The starting design is a 63-residue helical minibinder set against the redox-sensing transcriptional repressor Rex.

Target sequence: MTKKYSAREISGRIISRLTLYLSILKDLERIKPEVNSVELSKKMNTTAVQVRKDLSTFGEFGVRGKGYNISALIKEIESILGIDKENEVILLGYGNVGTMIARNTDVLGKGFKVTAIFDIDPNKIGQEIPNLDIKVSDANECINYIKENKVHTVILAINSEFAQTVADELIEAGIQAILNMTDYKLELNTNTAVVNADISAKLKELNFWRINPELRGGINFD

Starting binder sequence: MTEEEFRRLRRALALHRRAKRNGHPPEDRRELRRHLRENGISVASLHHAYEMGEDGLAEHLAR

Computed backbone of the complex, before any changes:
């Protein structure tokens, strides 16, 4: 049964921290069975109070006075993120970015499987993907594929010129989640989740910290 | 492709260009979507036609 969460307790920042907790816990699992909030907070570059607050938002994970069972915490976080089940993803665009993703799908991590890849370019259609058992499909087949297979998630790696127009078609076809690899900022609606993979924004944030060294101080940059 | 299909595709391209110029406001997005749906034009076909350009598309039609 899904644990009910308070709306005031859930933000994008806590969800981002969950993905970081998961990464750290998977590394620790190889070494030891348990971790306390002090140790976990040091690896998160945050406070033990914040760790306890974050984890209590999603349930009771600790044994009083003992800390957290790492494997159990991993399983709970994976359930919260919905990656305890395989989520089918399609990749739209087989350019430089799309090729990088398609040839390195391990970077997507647990819980995701790329099931189809689409492009408009006749020279790319039919190309075999070395590490996948699929070929690049004609983008004209994409909407029927989404409907027939009830696909909910797209990695959008096309030319920015058509990013919004394609996104609108995808949403109309039933897509609920878009990882936007383009540099175009999609107009959001409340029924579709969009996450932008914005390298430029992250580099700008980093540059602020570079030129203001007096403001650093162990700040955790997520 | 027929002459009528070519005209419908050119209009779709014009609607796309207008939507982009205006920053993809809801009204322009709806008008483009309606035109595509009414004429059986996929966004993939529109994108491909855009990449060909009007000169390339006209040459394709003329063959």
């Amino acid at each position: 049964m899904t644990k009910k969460y308070s709306a005031r307790e859930i933000s994008g920042r806590i969800i981002s921290r969950l993905t970081l907790y998961l990464s750290i816990l998977k590394d620790l699992e190889r070494i030891k069975p348990e971790v306390n909030s002090v140790e976990l907070s040091k690896k998160m570059n945050t406070t033990a109070v914040q760790v306890r607050k974050d984890l209590s938002t999603f349930g009771e994970f600790g044994v009083r006075g003992k800390g957290y069972n790492i494997s159990a915490l991993i399983k709970e976080i994976e359930s919260i993120l919905g990656i305890d089940k395989e989520n089918e993803v399609i990749l739209l665009g087989y350019g430089n970015v799309g090729t990088m993703i398609a040839r390195n799908t391990d970077v997507l991590g647990k819980g995701f499987k790329v099931t189809a890849i689409f492009d408009i370019d006749p020279n790319k259609i039919g190309q075999e993907i070395p590490n996948l058992d699929i070929k690049v499909s004609d983008a004209n087949e994409c909407i029927n594929y989404i409907k027939e297979n009830k696909v909910h998630t797209v990695i959008l790696a096309i030319n920015s010129e058509f990013a919004q127009t394609v996104a609108d078609e995808l949403i109309e076809a039933g897509i609920q989640a878009i990882l936007n690899m383009t540099d175009y900022k999609l107009e959001l609606n409340t029924n579709t989740a969009v996450v932008n993979a914005d390298i430029s924004a992250k580099l700008k944030e980093l540059n602020f910290w570079r030129i203001n060294p007096e403001l650093r101080g162990g700040i955790n940059f997520d | 492709m027929t002459e009528e299909e070519f005209r419908r595709l050119r209009r779709a391209l014009a609607l796309h260009r207008r939507a982009k110029r205006n920053g993809h406001p809801p009204e322009d997005r709806r008008e483009l979507r309606r035109h595509l749906r009414e004429n059986g034009i996929s966004v993939a076909s529109l994108h491909h036609a855009y990449e060909m350009g009007e000169d390339g598309l006209a040459e394709h039609l003329a063959r």

The binder's third helix lies across the target's Ile120, Asn140 and Phe162. Its first helix reaches the target's Glu161 and Phe162, while arginines on its second pair with the target's Asp168 and Glu172. Residues numbered above 100 always belong to the target, and all others named here belong to the binder. Every structure, gain, loss and neutral result is a computed estimate, not a measurement.

## Trial 1

Q: Briefly, what does Tyr50Leu do to binding?

A: It impairs predicted binding. Tyr50, on the third helix, rests against the target's Glu161 and Phe162 and hydrogen-bonds to Glu161. Leucine touches both but cannot form that bond, and Ala44 and Ser45 also lose contact with Asn140. The parent, meaning the best design so far, keeps tyrosine.

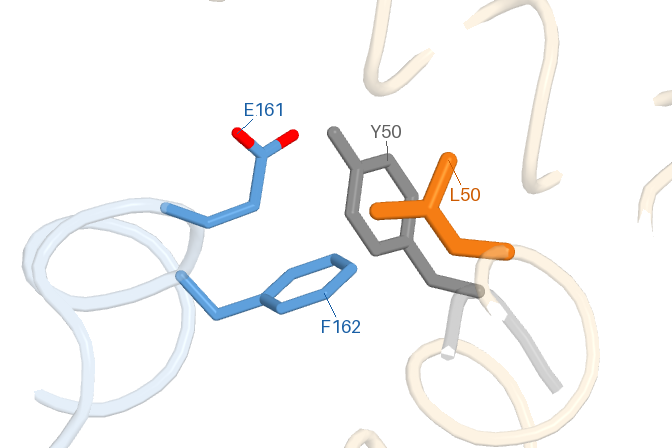
Tyr50Leu beside Glu161 and Phe162, with the old side chain gray, the new one orange and target residues blue. Only one of the repeated predictions is pictured each time, with dashes for its possible hydrogen bonds; a bond that most other predictions lack is treated as absent in the text.

## Trial 2

Q: How would binding shift if the binder took on Val43Asn?

A: It is predicted to weaken. Val43, early in the third helix, nestles against the target's Thr165, Val166 and Glu169. Asparagine still meets Val166 and hydrogen-bonds to Glu169, but gives up the other packing. The site seems to prefer a nonpolar side chain, and valine stays.

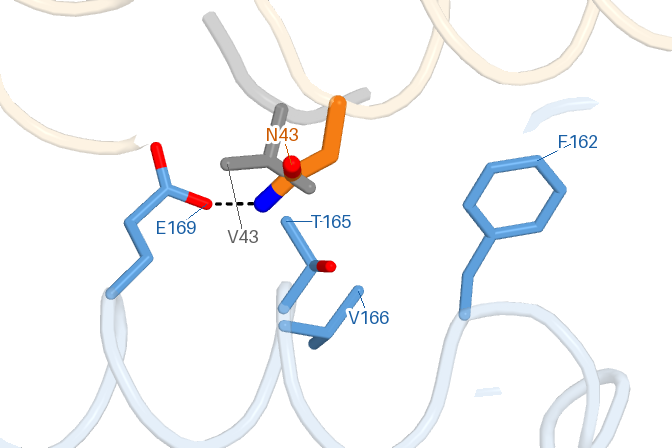
Val43Asn among the target's Phe162, Thr165, Val166 and Glu169.

## Trial 3

Q: Does Tyr50Trp reduce the binder's hold on the target?

A: No, the modelled hold is about the same. Tryptophan no longer packs against the target's Glu161, but still donates a hydrogen bond to it and leans on Phe162. An aromatic ring bearing a donor may be what leucine lacks. The parent keeps tyrosine.

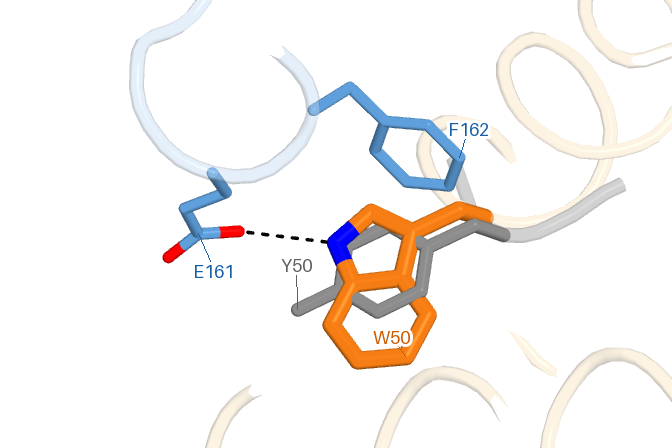
Tyr50Trp beside the target's Glu161 and Phe162.

## Trial 4

Q: What do Arg33Asn and Leu46Phe together do to binding?

A: They greatly impair predicted binding and are dropped. In the parent, second-helix Arg33 forms a salt bridge with the target's Glu172, and third-helix Leu46 touches Phe162. The variant cannot be placed reliably, so its contacts are unknown. Lost charge, added bulk or both could be responsible.

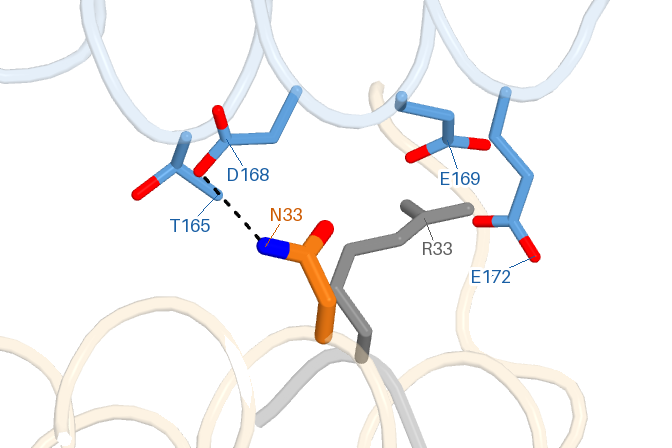
Arg33Asn near the target's Thr165, Asp168, Glu169 and Glu172.

## Trial 5

Q: How would binding respond to Phe6Arg?

A: It is predicted to strengthen, and this variant becomes the parent. Neither side chain at this first-helix position keeps contact with the target, so local contacts do not explain the gain. Elsewhere, His48 and Glu51 engage the target's Ile120 and Met52 meets Asp121, while His16 loses its hydrogen bond to Glu161. The effect may be indirect.

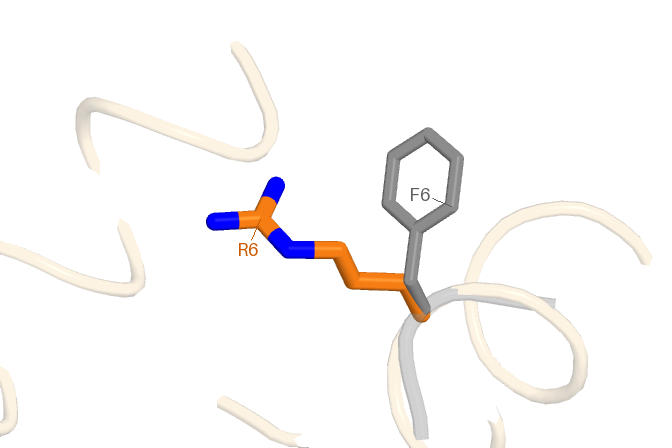
Phe6Arg, with no target residue near enough to draw.

## Trial 6

Q: Do Arg37Lys and Met52Phe loosen the binder's hold?

A: No, the computed hold becomes firmer, and both are carried forward. On the second helix, Lys37 preserves the salt bridge to the target's Glu172 and adds packing there. On the third, Phe52 keeps methionine's contacts with Asp121 and Pro122 and also reaches Ile120. A broad ring may cover this target loop better, though the two contributions cannot be separated.

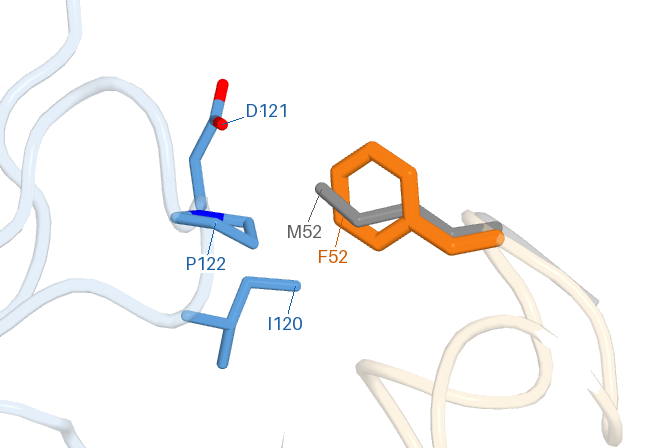
Met52Phe beside the target's Ile120, Asp121 and Pro122.

## Trial 7

Q: In short, how does His47Ile affect binding?

A: It lowers predicted binding, so histidine stays. Both side chains sit against the target's Ile120 and Phe162 from the third helix, and His16 even regains its bond to Glu161. The contacts leave the loss unexplained, although a flat ring may fit here better than a branched chain.

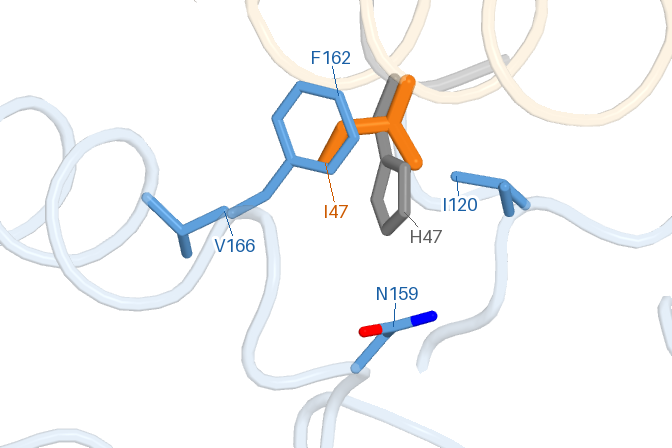
His47Ile among the target's Ile120, Asn159, Phe162 and Val166.

## Trial 8

Q: How would binding shift with Arg29Lys?

A: It is expected to stay about level. Like arginine, lysine on the second helix forms a salt bridge with the target's Asp168, touches Gln164 and hydrogen-bonds to the Glu187 backbone, so either positive group seems adequate. Hydrogen bonds from Val43 and Tyr50 disappear and one from His16 returns, with no evident net cost. The parent keeps arginine.

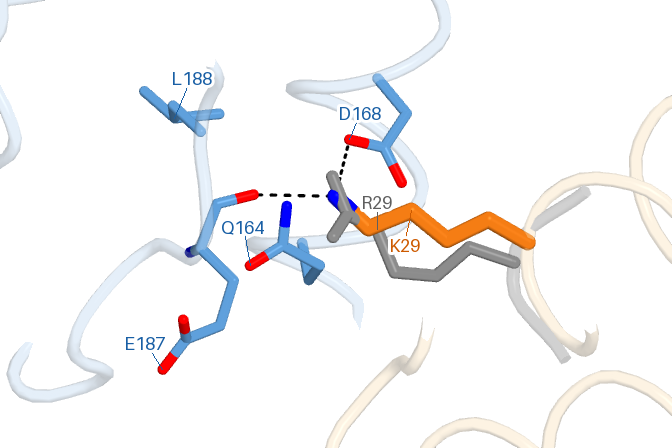
Arg29Lys near the target's Gln164, Asp168 and Glu187.

## Trial 9

Q: Does His24Met weaken the hold on the target?

A: No, the predicted hold is essentially unaffected. His24, in the loop after the first helix, lies against the target's Gln164 and Tyr184. Methionine retains only Gln164, while His16 gains a hydrogen bond to Glu161 and Arg29 a salt bridge to Glu187. The Tyr184 contact may be dispensable, or its loss offset. Histidine stays.

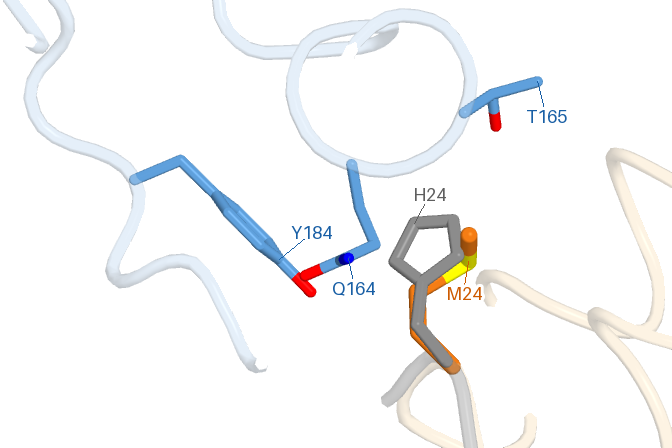
His24Met near the target's Gln164, Thr165 and Tyr184.

## Trial 10

Q: Briefly, what does Leu46Lys do to binding?

A: It severely impairs predicted binding and is discarded. Leu46 presses against the target's Phe162, whereas the lysine variant has no dependable bound arrangement. A charge is probably costly at this nonpolar contact. The result also makes Leu46Phe a plausible, though unproven, contributor in trial 4.

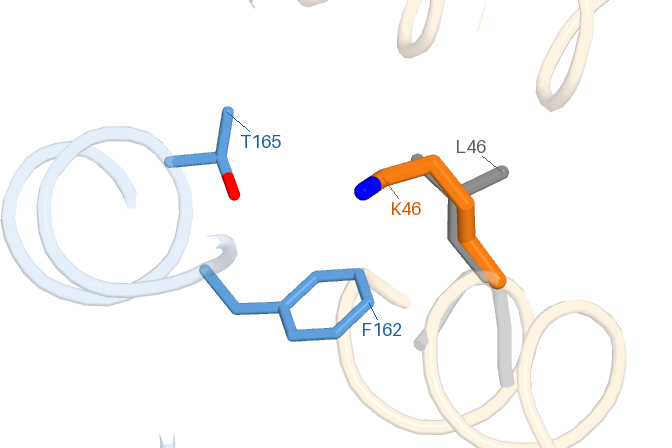
Leu46Lys beside the target's Phe162 and Thr165.

## Trial 11

Q: How would binding move if the binder took on His16Lys and Leu32Ser?

A: It is predicted to weaken sharply, and neither is kept. First-helix His16 touches the target's Phe162 and hydrogen-bonds to Thr165; lysine keeps Phe162 but bonds to the Glu161 backbone instead. Second-helix Leu32 only grazes Thr165, and serine makes no lasting contact. Tyr50 also loses its bond to Glu161. Charge beside Phe162 or poorer packing within the binder could each be at fault.

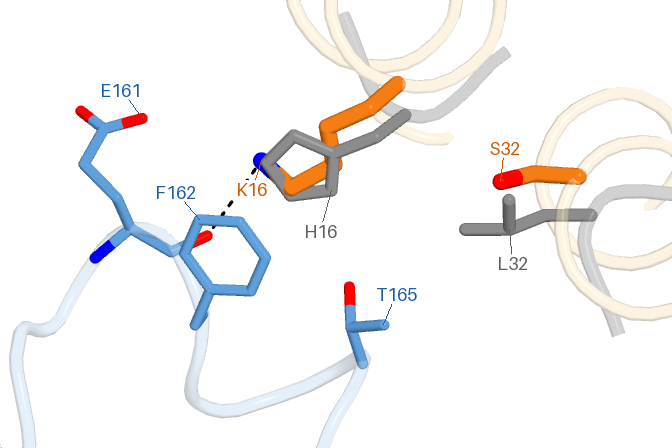
His16Lys and Leu32Ser near the target's Glu161, Phe162 and Thr165.

## Trial 12

Q: Does Phe52Gln reduce how well the binder holds on?

A: Yes, the modelled hold is greatly reduced. Phe52 covers the target's Ile120, Asp121 and Pro122, while polar glutamine settles against none of them, and His48 loses its bond to the Ile120 backbone. This single change suggests that nonpolar coverage of the loop matters. Phenylalanine stays.

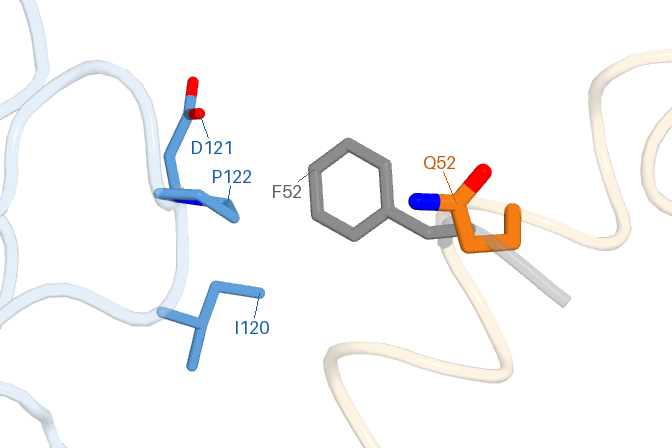
Phe52Gln beside the target's Ile120, Asp121 and Pro122.

## Trial 13

Q: What is the effect of His16Phe on binding?

A: It improves predicted binding and joins the parent. Phenylalanine gives up histidine's hydrogen bond to the target's Thr165 but stays against Phe162. Elsewhere, Arg29 gains a salt bridge to Glu187, and Glu51 comes near the like-charged Glu161. A larger, less polar ring plausibly suits Phe162 well enough to outweigh the lost bond.

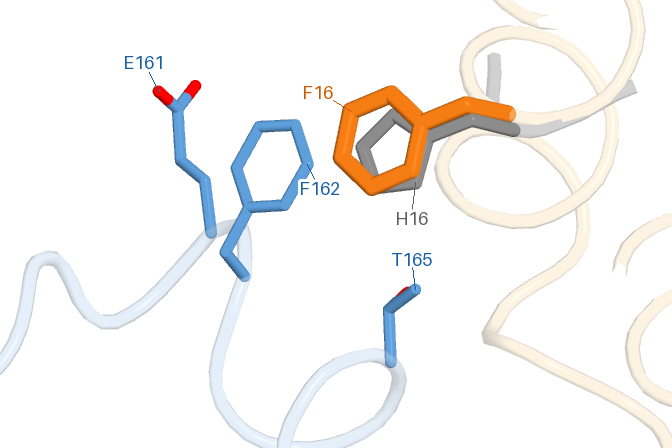
His16Phe near the target's Glu161, Phe162 and Thr165.

## Trial 14

Q: How would binding respond to Lys20Arg with Arg63Asp?

A: It is not expected to shift appreciably. On the first helix, Arg20 reproduces lysine's packing and salt bridge with the target's Glu161. At the binder's end, Arg63 merely brushes Pro122, and aspartate has no stable contact. Little seems to be gained or lost, and the parent takes neither change.

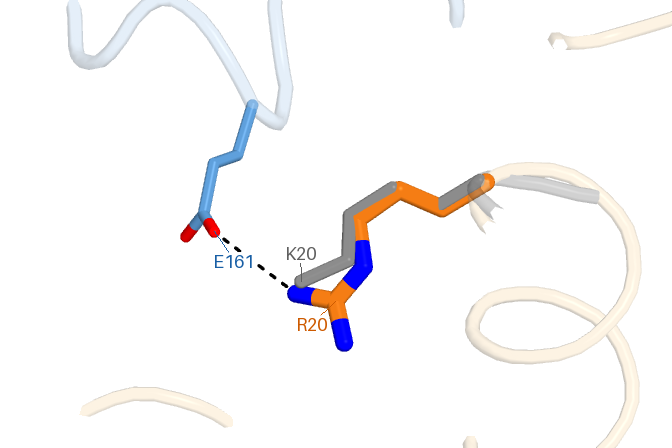
Lys20Arg beside the target's Glu161.

## Trial 15

Q: Do Phe16Ile and Glu51Pro lessen the binder's hold?

A: Yes, the computed hold falls steeply, and both are dropped. In the parent, Phe16 meets the target's Phe162, while Glu51 touches Ile120 and hydrogen-bonds to Asn159. The variant's placement is too uncertain to read contacts from. Proline may distort the third helix, and isoleucine removes a ring, but neither can be blamed alone.

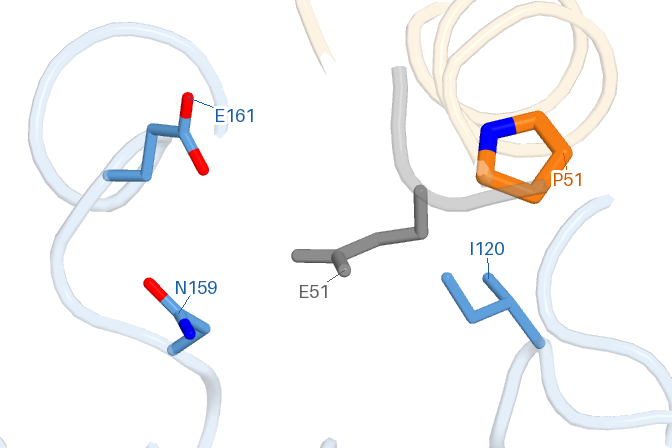
Glu51Pro near the target's Ile120, Asn159 and Glu161.

## Trial 16

Q: In brief, what do His48Ala and Tyr50Gly do to binding?

A: They strongly impair predicted binding, so the parent stands. Third-helix His48 bonds to the target's Ile120 backbone and touches Pro122; alanine only rests against Ile120. Gly50 loses tyrosine's contacts with Glu161 and scarcely reaches Phe162, and Leu46 leaves Phe162 too. Lost surface at either position and glycine's flexibility may all contribute.

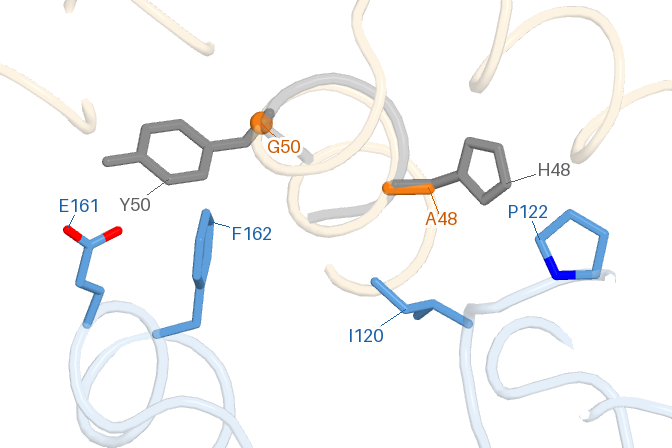
His48Ala and Tyr50Gly near the target's Ile120, Pro122, Glu161 and Phe162.

## Trial 17

Q: How would binding shift with Ser45Arg?

A: It is predicted to weaken. Ser45, on the third helix, hydrogen-bonds to the target's Asn140, which arginine only skims. His48 also trades its Ile120 backbone bond and Pro122 contact for packing against Ile120. A short polar side chain seems to match this spacing better, and serine stays.

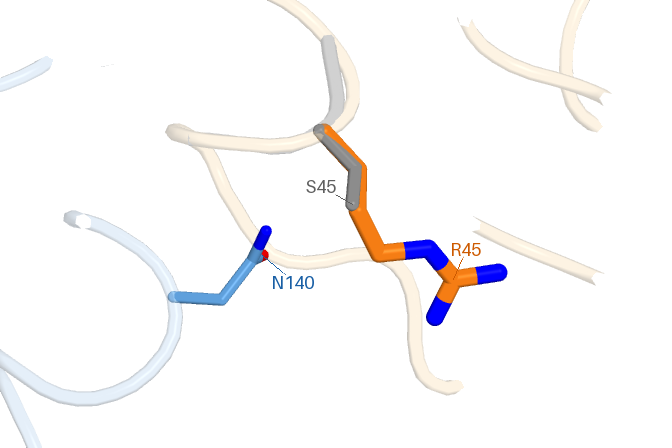
Ser45Arg beside the target's Asn140.

## The final design

The best design is the parent from trial 13, carrying Phe6Arg, His16Phe, Arg37Lys and Met52Phe. It is predicted to bind far better than the start, and its interface is modelled with confidence.

Final binder sequence: MTEEERRRLRRALALFRRAKRNGHPPEDRRELRRHLKENGISVASLHHAYEFGEDGLAEHLAR

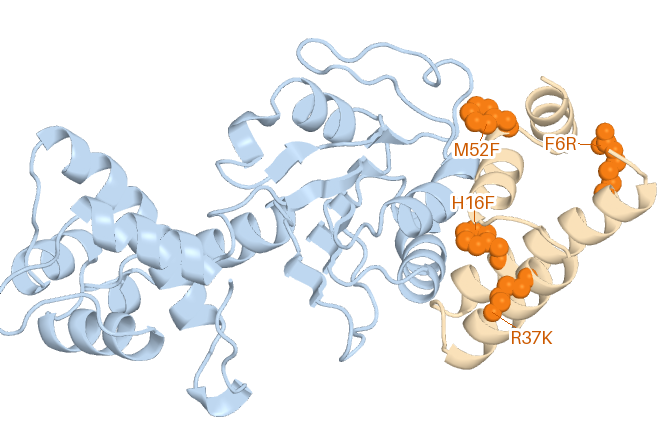
The final complex, with the target pale blue, the binder pale orange and side chains that differ from the start as orange spheres.

## What this target wants

The predictions favor surrounding the target's Phe162 with rings and nonpolar side chains: phenylalanine at binder position 16, leucine at 46, histidine at 47, and tyrosine or tryptophan at 50, where either also bonds to Glu161. They favor phenylalanine at 52 over the target's Ile120 to Pro122 loop, valine at 43 against Thr165 and Val166, and a small polar serine at 45 for Asn140.

Around this center, positive side chains at binder positions 20, 29, 33 and 37 meet the target's acidic residues. Lysine and arginine both appear acceptable at 20, 29 and 37, though only 29 is tested alone. Arginine at 6 is favored despite having no steady target contact.

The predictions disfavor lysine at 46, polar replacements at 43 and 52, a long arginine at 45, and aliphatic substitutes for the rings at 47 and 50. Proline and glycine within the third helix also look risky, although each is tried only alongside another change.